Designing a minibinder against nucleoside 2-deoxyribosyltransferase

The target was nucleoside 2-deoxyribosyltransferase, an enzyme that transfers deoxyribose between nucleobases.

Target sequence: MKIFIAGSMSFALEIIKTRKDLEDMGFEADYAPDTHDCFEKPHLKLNEDMDHCERTDIMKSCMDIQENCDAILLLNHPKDGTHGYIGSHSLIELGLAYYLKQKIFLLYPPPPKETARYWVEVMHMKPIILNGDISKIKERLKV

The binder was a helical protein of 77 residues, starting from this sequence: MVKLSDEEIANLTLDELYDVLFDQQIKKYLKLADEIDEDGSSDSKEEDLKIYRKFWEENDKEIDEELEIKHKHHEHQ

Folding the sequences together gives this model.
């Protein structure tokens, strides 16, 4: 089983570490191709830089990697005072996962319905919510 | 909400079990969200977040209990 690790580039370090944790559990894992550059050079905010994104075709590159996976794990860590933060790029990745019939894991519950305009769309996809414990991926997939 | 019997759990695939549990969880969540919206005395954003956090913790425990029942049934092979 190959897992696509998604999340804000604010969590690039967490994404890189999570790949190792999933591999130690016996999964294959992958993530956005610019994740290491975002980790090494966070002050450049490469994921918000139009010239970088156009030159690397980041949308196509990410979707190509995700298409080769069986599941998505969204690292929806707290960001900007929002617990379970889900950004616009992550919403696109969740939608692609749903269309591709991939298993969908959220590290945390999404923000409350009254504060998250996308709550109905996300929960319609029936994500498996891990409550902060990625080790539950193995438990929730296998009896 | 209808609690599944041990026999019903054993007869569901893992995917079917998650589907049933998810639907039940959404119904519970929506009832809780309506109650929070109606209770003006708990307008604190921080207090509401505590209530939702407790909901998800209890939900997670319930899923683990249902999975334990399913695992026990498979061990009788």
């Amino acid at each position: 089983m190959k897992i696509f690790i998604a999340g804000s580039m604010s969590f690039a370090l967490e994404i890189i570490k999570t790949r190792k944790d999933l591999e130690d559990m016996g999964f294959e894992a992958d993530y956005a191709p610019d994740t290491h550059d975002c980790f090494e050079k966070p002050h450049l905010k490469l994921n918000e830089d139009m010239d970088h994104c156009e030159r690397t075709d980041i949308m196509k590159s990410c979707m190509d990697i995700q298409e080769n996976c069986d599941a998505i794990l969204l690292l929806n860590h707290p960001k900007d005072g929002t617990h379970g933060y889900i950004g616009s790029h992550s919403l696109i990745e969740l939608g692609l996962a749903y269309y591709l019939k991939q298993k969908i894991f959220l590290l945390y519950p999404p923000p409350p319905k009254e504060t998250a305009r996308y709550w109905v769309e996300v929960m319609h996809m029936k994500p498996i919510i891990l409550n902060g414990d990625i080790s539950k991926i193995k438990e929730r997939l296998k009896v | 909400m209808v609690k599944l019997s041990d026999e019903e759990i054993a007869n569901l695939t893992l995917d079917e079990l998650y589907d049933v549990l998810f639907d039940q969880q959404i119904k519970k969540y929506l009832k809780l969200a309506d109650e929070i919206d109606e209770d003006g005395s708990s307008d604190s954003k921080e207090e509401d977040l505590k209530i939702y956090r407790k909901f998800w913790e209890e939900n997670d425990k319930e899923i683990d209990e249902e999975l334990e029942i399913k695992h026990k049934h498979h061990e009788h092979q």

The site lay toward the target's C-terminus and mixed nonpolar residues (P109, P112, W119, M123, I129) with charged ones (K103, K113, E114, K126, K136, E139, R140). The binder faced it with its second and third helices. Throughout, residues numbered above 100 belong to the target, and all others to the binder.

Nothing was measured in a lab: every structure was predicted, and every outcome was a computed judgement of the modelled interface. Each variant was built on the baseline, the best design up to that point, and compared with it.

The first variant combined D19L, Y29F, D60H and L67Y. D19 had formed a salt bridge with K126, and Y29 had rested on K113 and W119 while hydrogen bonding to the K113 backbone. D60 had touched N131 and paired with K136 and R140, while L67 grazed E139 and R140. The variant scored far below the baseline and could not be placed reliably on the target. Removing two acids and a hydroxyl together may have cost too many polar contacts.

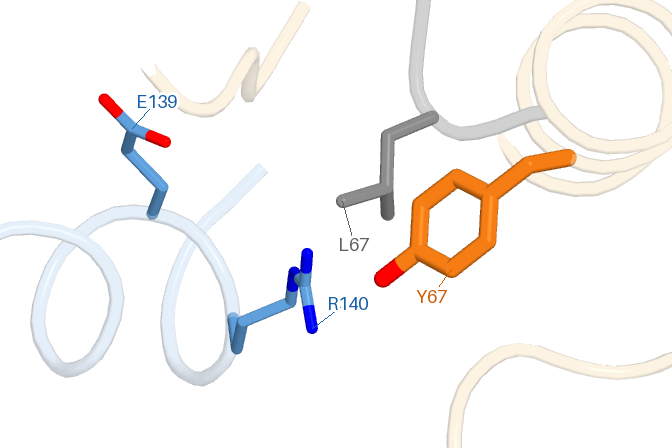
L67Y near target E139 and R140, overlaid on the earlier pose, with the old side chain gray, the new one orange and target residues blue. The close-ups each come from a single predicted structure, whose polar contacts are dashed; the text goes by what most predictions agree on, which may be fewer bonds.

Next came L49W, Y52F, D60E and D64P, all in helix 3. L49 and Y52 had lain against P112, with Y52 also hydrogen bonding to E114, and both aspartates had paired with K136 and R140. This set scored far below the baseline, with its position uncertain. Proline disrupts helices, making D64P a plausible cause, though the edits were not separated.

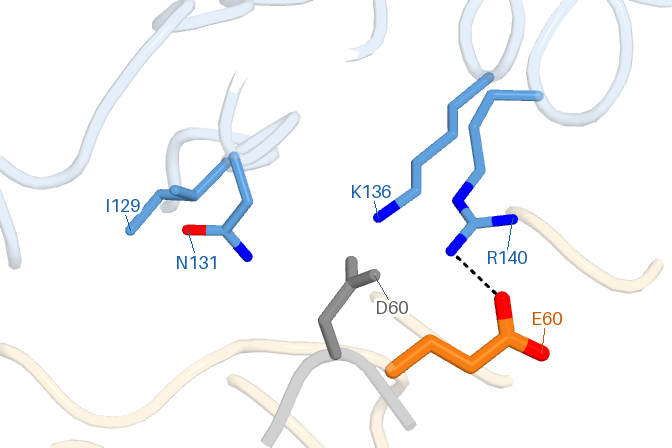
D60E with target I129, N131, K136 and R140.

The single edit Y18Q replaced a helix 2 tyrosine that had leaned on R140 and hydrogen bonded to its backbone. It scored above the baseline and was carried forward. Glutamine kept both contacts and added another hydrogen bond to R140, while that arginine lost its salt bridges to D60 and D64 and its packing with I63. A slimmer, flexible amide may have suited the space beside R140 better than a ring.

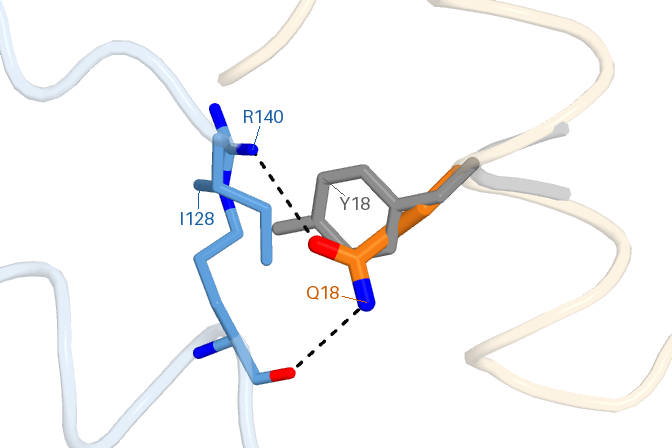
Y18Q with target I128 and R140.

L30W, Y52H and I63Y were then tried together. L30 had sat against K113 and W119, Y52 had held P112 and E114, and I63 now only brushed R140. The result fell far below the baseline, leaving no dependable model of the complex. The two larger rings may have crowded the interface, or histidine may have fallen short of the tyrosine's reach.

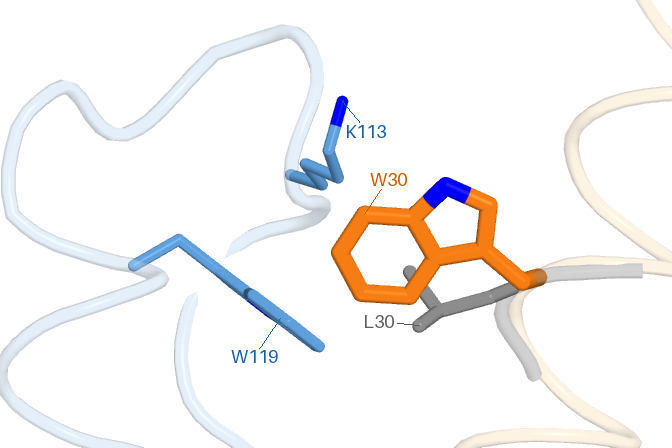
L30W with target K113 and W119.

Another variant joined Q18Y, which undid the glutamine bonded to R140, with V2I and E66L, at positions without steady target contact. It scored below the baseline. Tyrosine lay on I128 and R140 and kept only the backbone hydrogen bond. The contacts of R140 with D60, I63 and D64 returned, while L14 left K142 and D23 lost its salt bridge to K126. This agreed with a preference for glutamine, and showed that regaining salt bridges need not help overall.

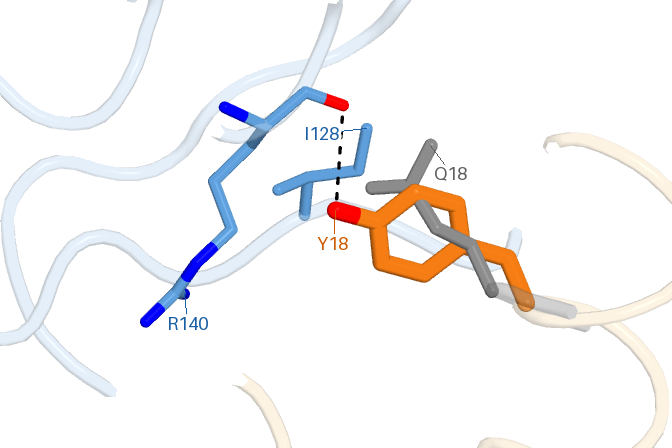
Q18Y with target I128 and R140.

D15Y, Q18W and D19W put three aromatic rings on helix 2. D15 had paired with K103, Q18 had bonded to R140, and D19 had been only marginally in touch with K126. The trio scored far below the baseline, and the prediction found no convincing placement. Bulky rings were probably poor substitutes for small polar groups facing these basic residues.

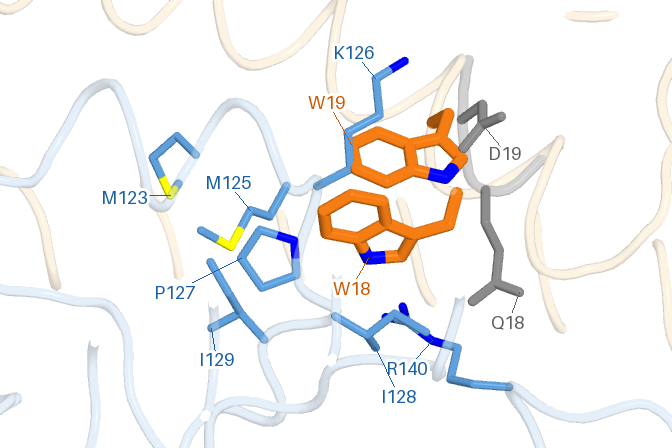
Q18W and D19W, overlaid on the earlier pose, with target M123, M125, K126, P127, I128, I129 and R140.

In helix 3, D60K, I63N and L67F came next. D60 had a hydrogen bond to N131 and a salt bridge to K136, L67 rested on R140, and I63 skimmed it. Again the variant scored far below the baseline, without a trustworthy pose. A lysine beside K136 and R140 could have been repelled, although the other edits may have contributed.

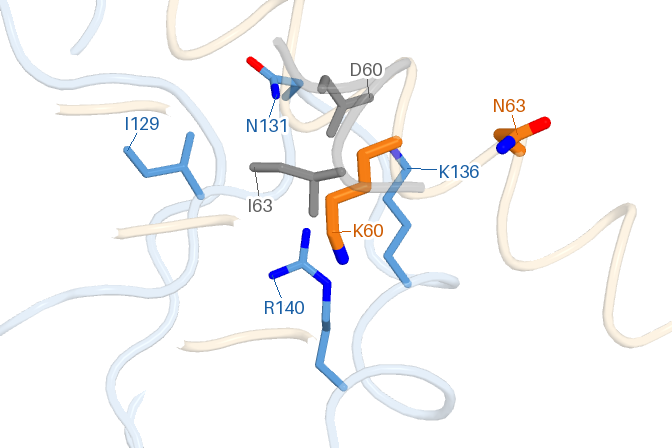
D60K and I63N, overlaid on the earlier pose, with target I129, N131, K136 and R140.

F22I changed only the helix 2 phenylalanine that had covered M123, K126 and P127. It scored far below the baseline, and the binder's placement became unreliable. Both residues are hydrophobic, so shape was the likelier issue: a side chain branched close to the backbone cannot offer a ring's flat face.

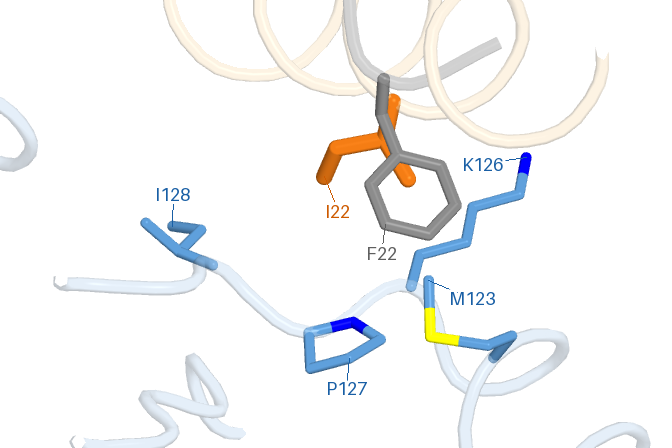
F22I with target M123, K126, P127 and I128.

Y29L, also made alone, replaced the tyrosine that touched W119 and hydrogen bonded to the K113 backbone. This edit landed far below the baseline. Leucine still met W119 but could not make the hydrogen bond, and the binder shifted. M123 aside, I26 lost its packing, slipping off W119, and Q18 lost its packing and one hydrogen bond with R140. The tyrosine had probably helped hold the whole helix in register.

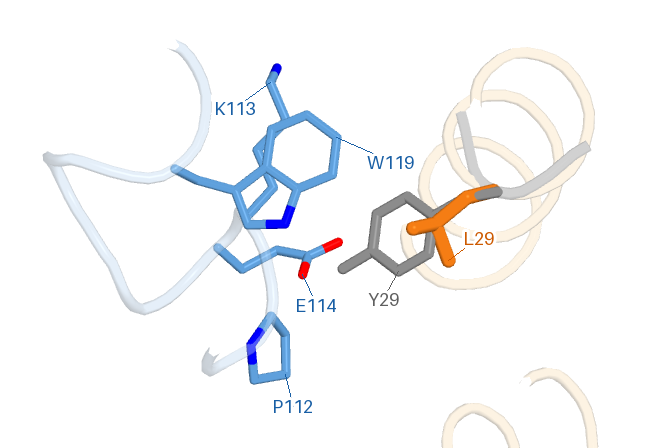
Y29L with target P112, K113, E114 and W119.

The following variant carried F22Q, D23M and I26V. F22 had spanned M123, K126 and P127, D23 had paired with K126, and I26 had packed against W119 and M123. It scored far below the baseline. Glutamine reached only K126, methionine found no steady partner, and valine kept both of isoleucine's neighbours. D64 regained its salt bridge to R140 as Q18 lost a hydrogen bond there. Uncovering M123 and P127 and giving up the K126 pairing were both likely costs.

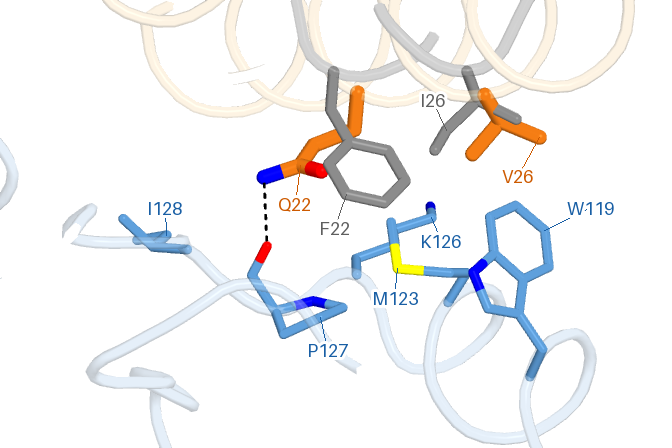
F22Q and I26V with target W119, M123, K126, P127 and I128.

A33R, Y52N, D60G and L67K were made together. A33 had been at the fringe of E114, Y52 on P112 and E114, D60 on N131 and K136, and L67 on R140. The combination came out far below the baseline, with no settled pose. Asparagine gave up the ring over P112, glycine tends to loosen helices, and lysine brought positive charge toward R140, so several explanations were open.

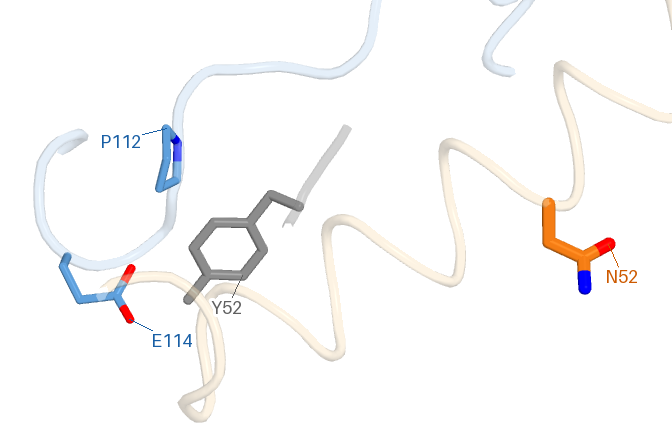
Y52N, overlaid on the earlier pose, with target P112 and E114.

Then came I26M, D60M, L67V and I69K. I26 had touched W119 and M123, D60 had bonded to N131 and K136, L67 had rested on R140, and I69 had no steady contact. This variant scored above the baseline, and all four edits were kept. M26 and V67 retained their predecessors' partners, and K69 stayed clear of the target. M60 exchanged polar bonds for packing on L130 and N131, while D64 now also packed against K136. Methionine's flexible nonpolar chain may have fitted this patch well, but no edit could be credited alone.

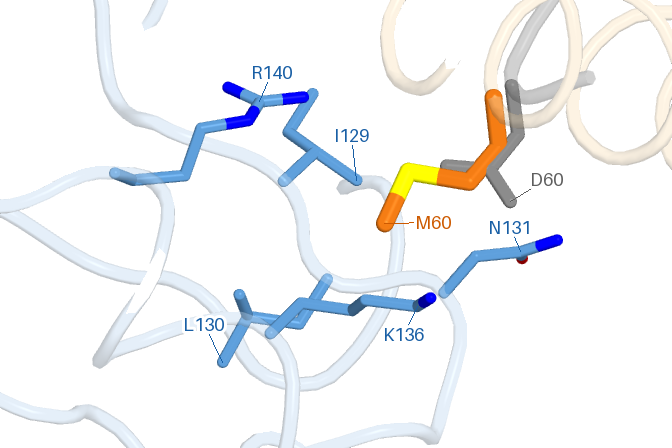
D60M with target I129, L130, N131, K136 and R140.

D19V, E57D and M60F followed. D19 had lain against K126, E57 had grazed N131, and M60 had packed on L130 and N131. The variant scored far below the baseline and yielded no credible placement. A rigid ring may not have fitted where methionine could bend, and valine and aspartate are also relatively poor helix formers.

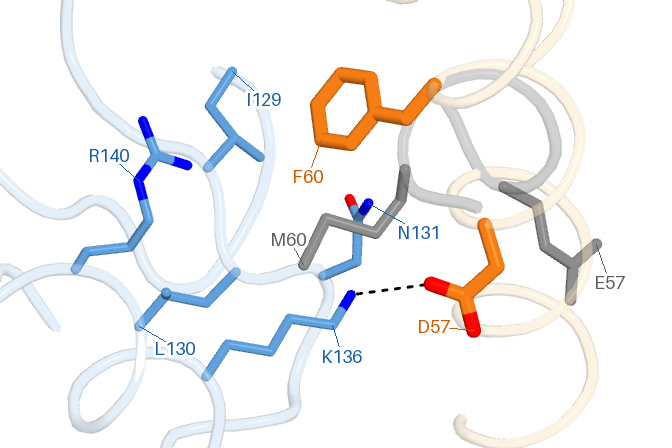
M60F and E57D with target I129, L130, N131, K136 and R140.

L14M, D19E, Y29Q and Y52L spanned both contact helices. L14 had touched R140 and K142, and D19 had touched K126, while the tyrosines had hydrogen bonded to the K113 backbone and to E114 and packed nearby. Together the edits scored far below the baseline, with the pose unresolved. Given the earlier Y29L result, losing Y29 might have been enough.

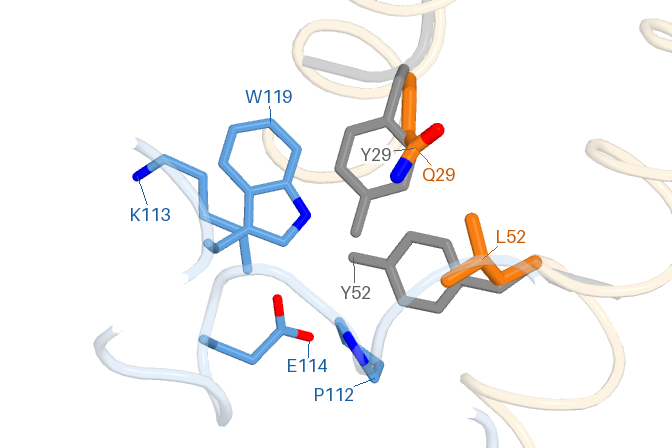
Y52L and Y29Q, overlaid on the earlier pose, with target P112, K113, E114 and W119.

D64N altered just the helix 3 aspartate that packed against K136 and formed a salt bridge with it. It scored far below the baseline, and the complex could no longer be modelled with confidence. Asparagine is nearly the same size but neutral, which pointed to the negative charge as the important feature.

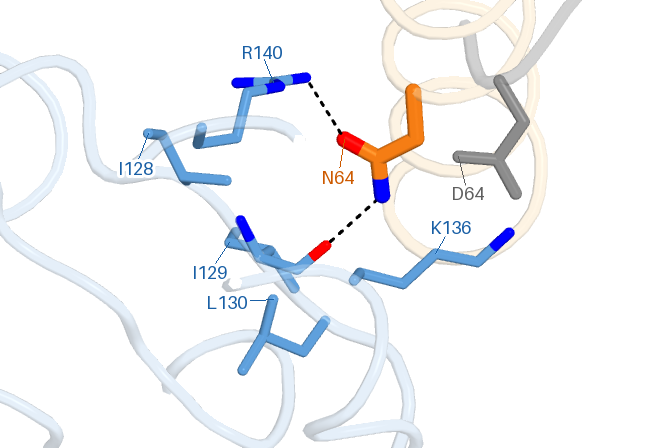
D64N with target I128, I129, L130, K136 and R140.

I63V trimmed one carbon from a residue that hardly reached R140. The variant scored about level with the baseline and was not kept. Valine's contact was equally faint, and Q18 lost a hydrogen bond to R140 at no evident cost. This peripheral position apparently tolerated a small trim.

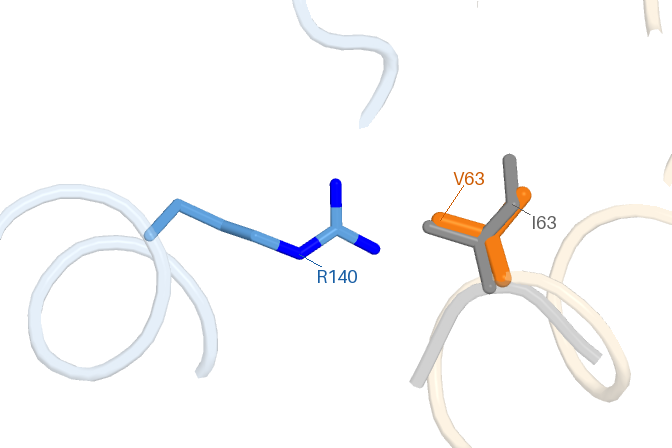
I63V with target R140.

E57A shortened a helix 3 glutamate at the edge of N131. It scored below the baseline. Alanine remained at that edge, but distant contacts changed. Q18 traded a hydrogen bond with R140 for one with K103, Y52 gained contacts with P109 and the P110 backbone, and Y29 and L30 lost their hydrogen bond and packing, respectively, with K113. The local contacts did not explain this rearrangement.

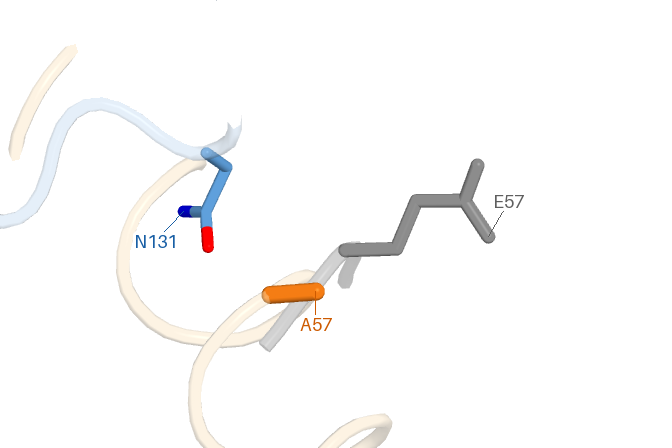
E57A with target N131.

F22H was combined with N59S and H76Q. F22 had covered M123, K126 and P127, whereas N59 and H76 had no steady target contact. The variant scored above the baseline and replaced it. Histidine packed on M123 and K126, no longer on P127, and added a hydrogen bond to the M123 backbone. M60 moved from L130 to I129, Q18 lost a hydrogen bond to R140, and S59 and Q76 stayed off the interface. Unlike isoleucine or glutamine, histidine preserved a flat ring, and its added bond made it the likeliest contributor, though it was not tested alone.

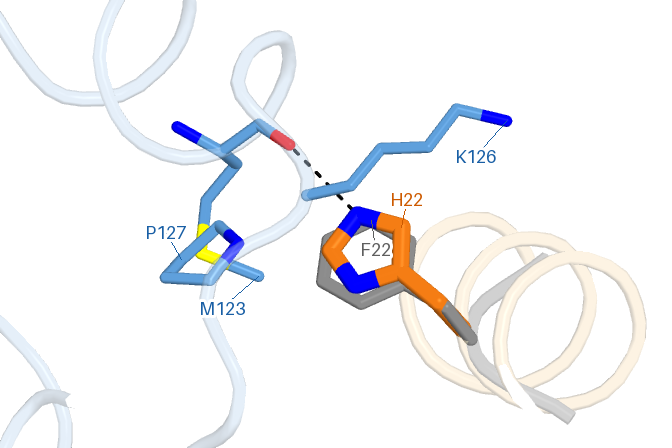
F22H with target M123, K126 and P127.

That variant was the best overall, carrying Y18Q, F22H, I26M, N59S, D60M, L67V, I69K and H76Q. It scored far above the starting design, with a confidently predicted interface.

Final sequence: MVKLSDEEIANLTLDELQDVLHDQQMKKYLKLADEIDEDGSSDSKEEDLKIYRKFWEESMKEIDEEVEKKHKHHEQQ

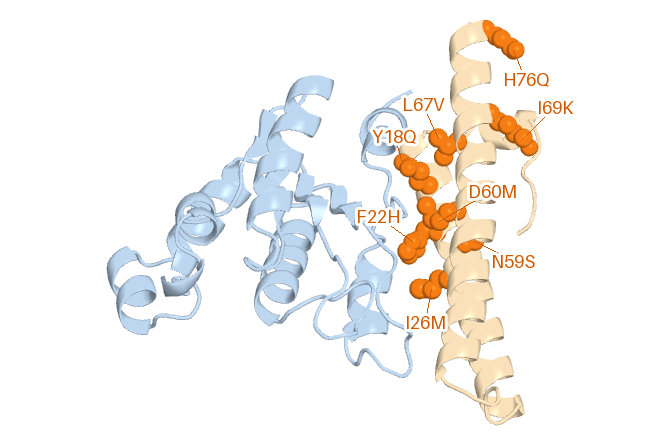
The final complex, with the target pale blue, the binder pale orange and side chains that differ from the start as orange spheres.

On binder helix 2, the predictions favored glutamine at 18 against target R140, a flat ring at 22 over M123 and K126, and tyrosine at 29 to reach both W119 and the K113 backbone. Nonpolar side chains at 26 and 30 covered W119, and acids at 15 and 23 met K103 and K126, though none of these was tested alone.

On helix 3, the clearest preference was for an acid at 64 beside K136. Methionine at 60 was part of an improved design, and E57 was better kept than cut to alanine. Y52 lay on P112 and E114, and every variant replacing it fell far below the baseline, always with other edits present. W56, on P109 and I129, was never varied.

The predictions argued against isoleucine at 22, leucine at 29 and neutralizing 64. Less certainly, they disfavored several added bulky rings at once, positive charge near K136 and R140, and proline or glycine within helix 3.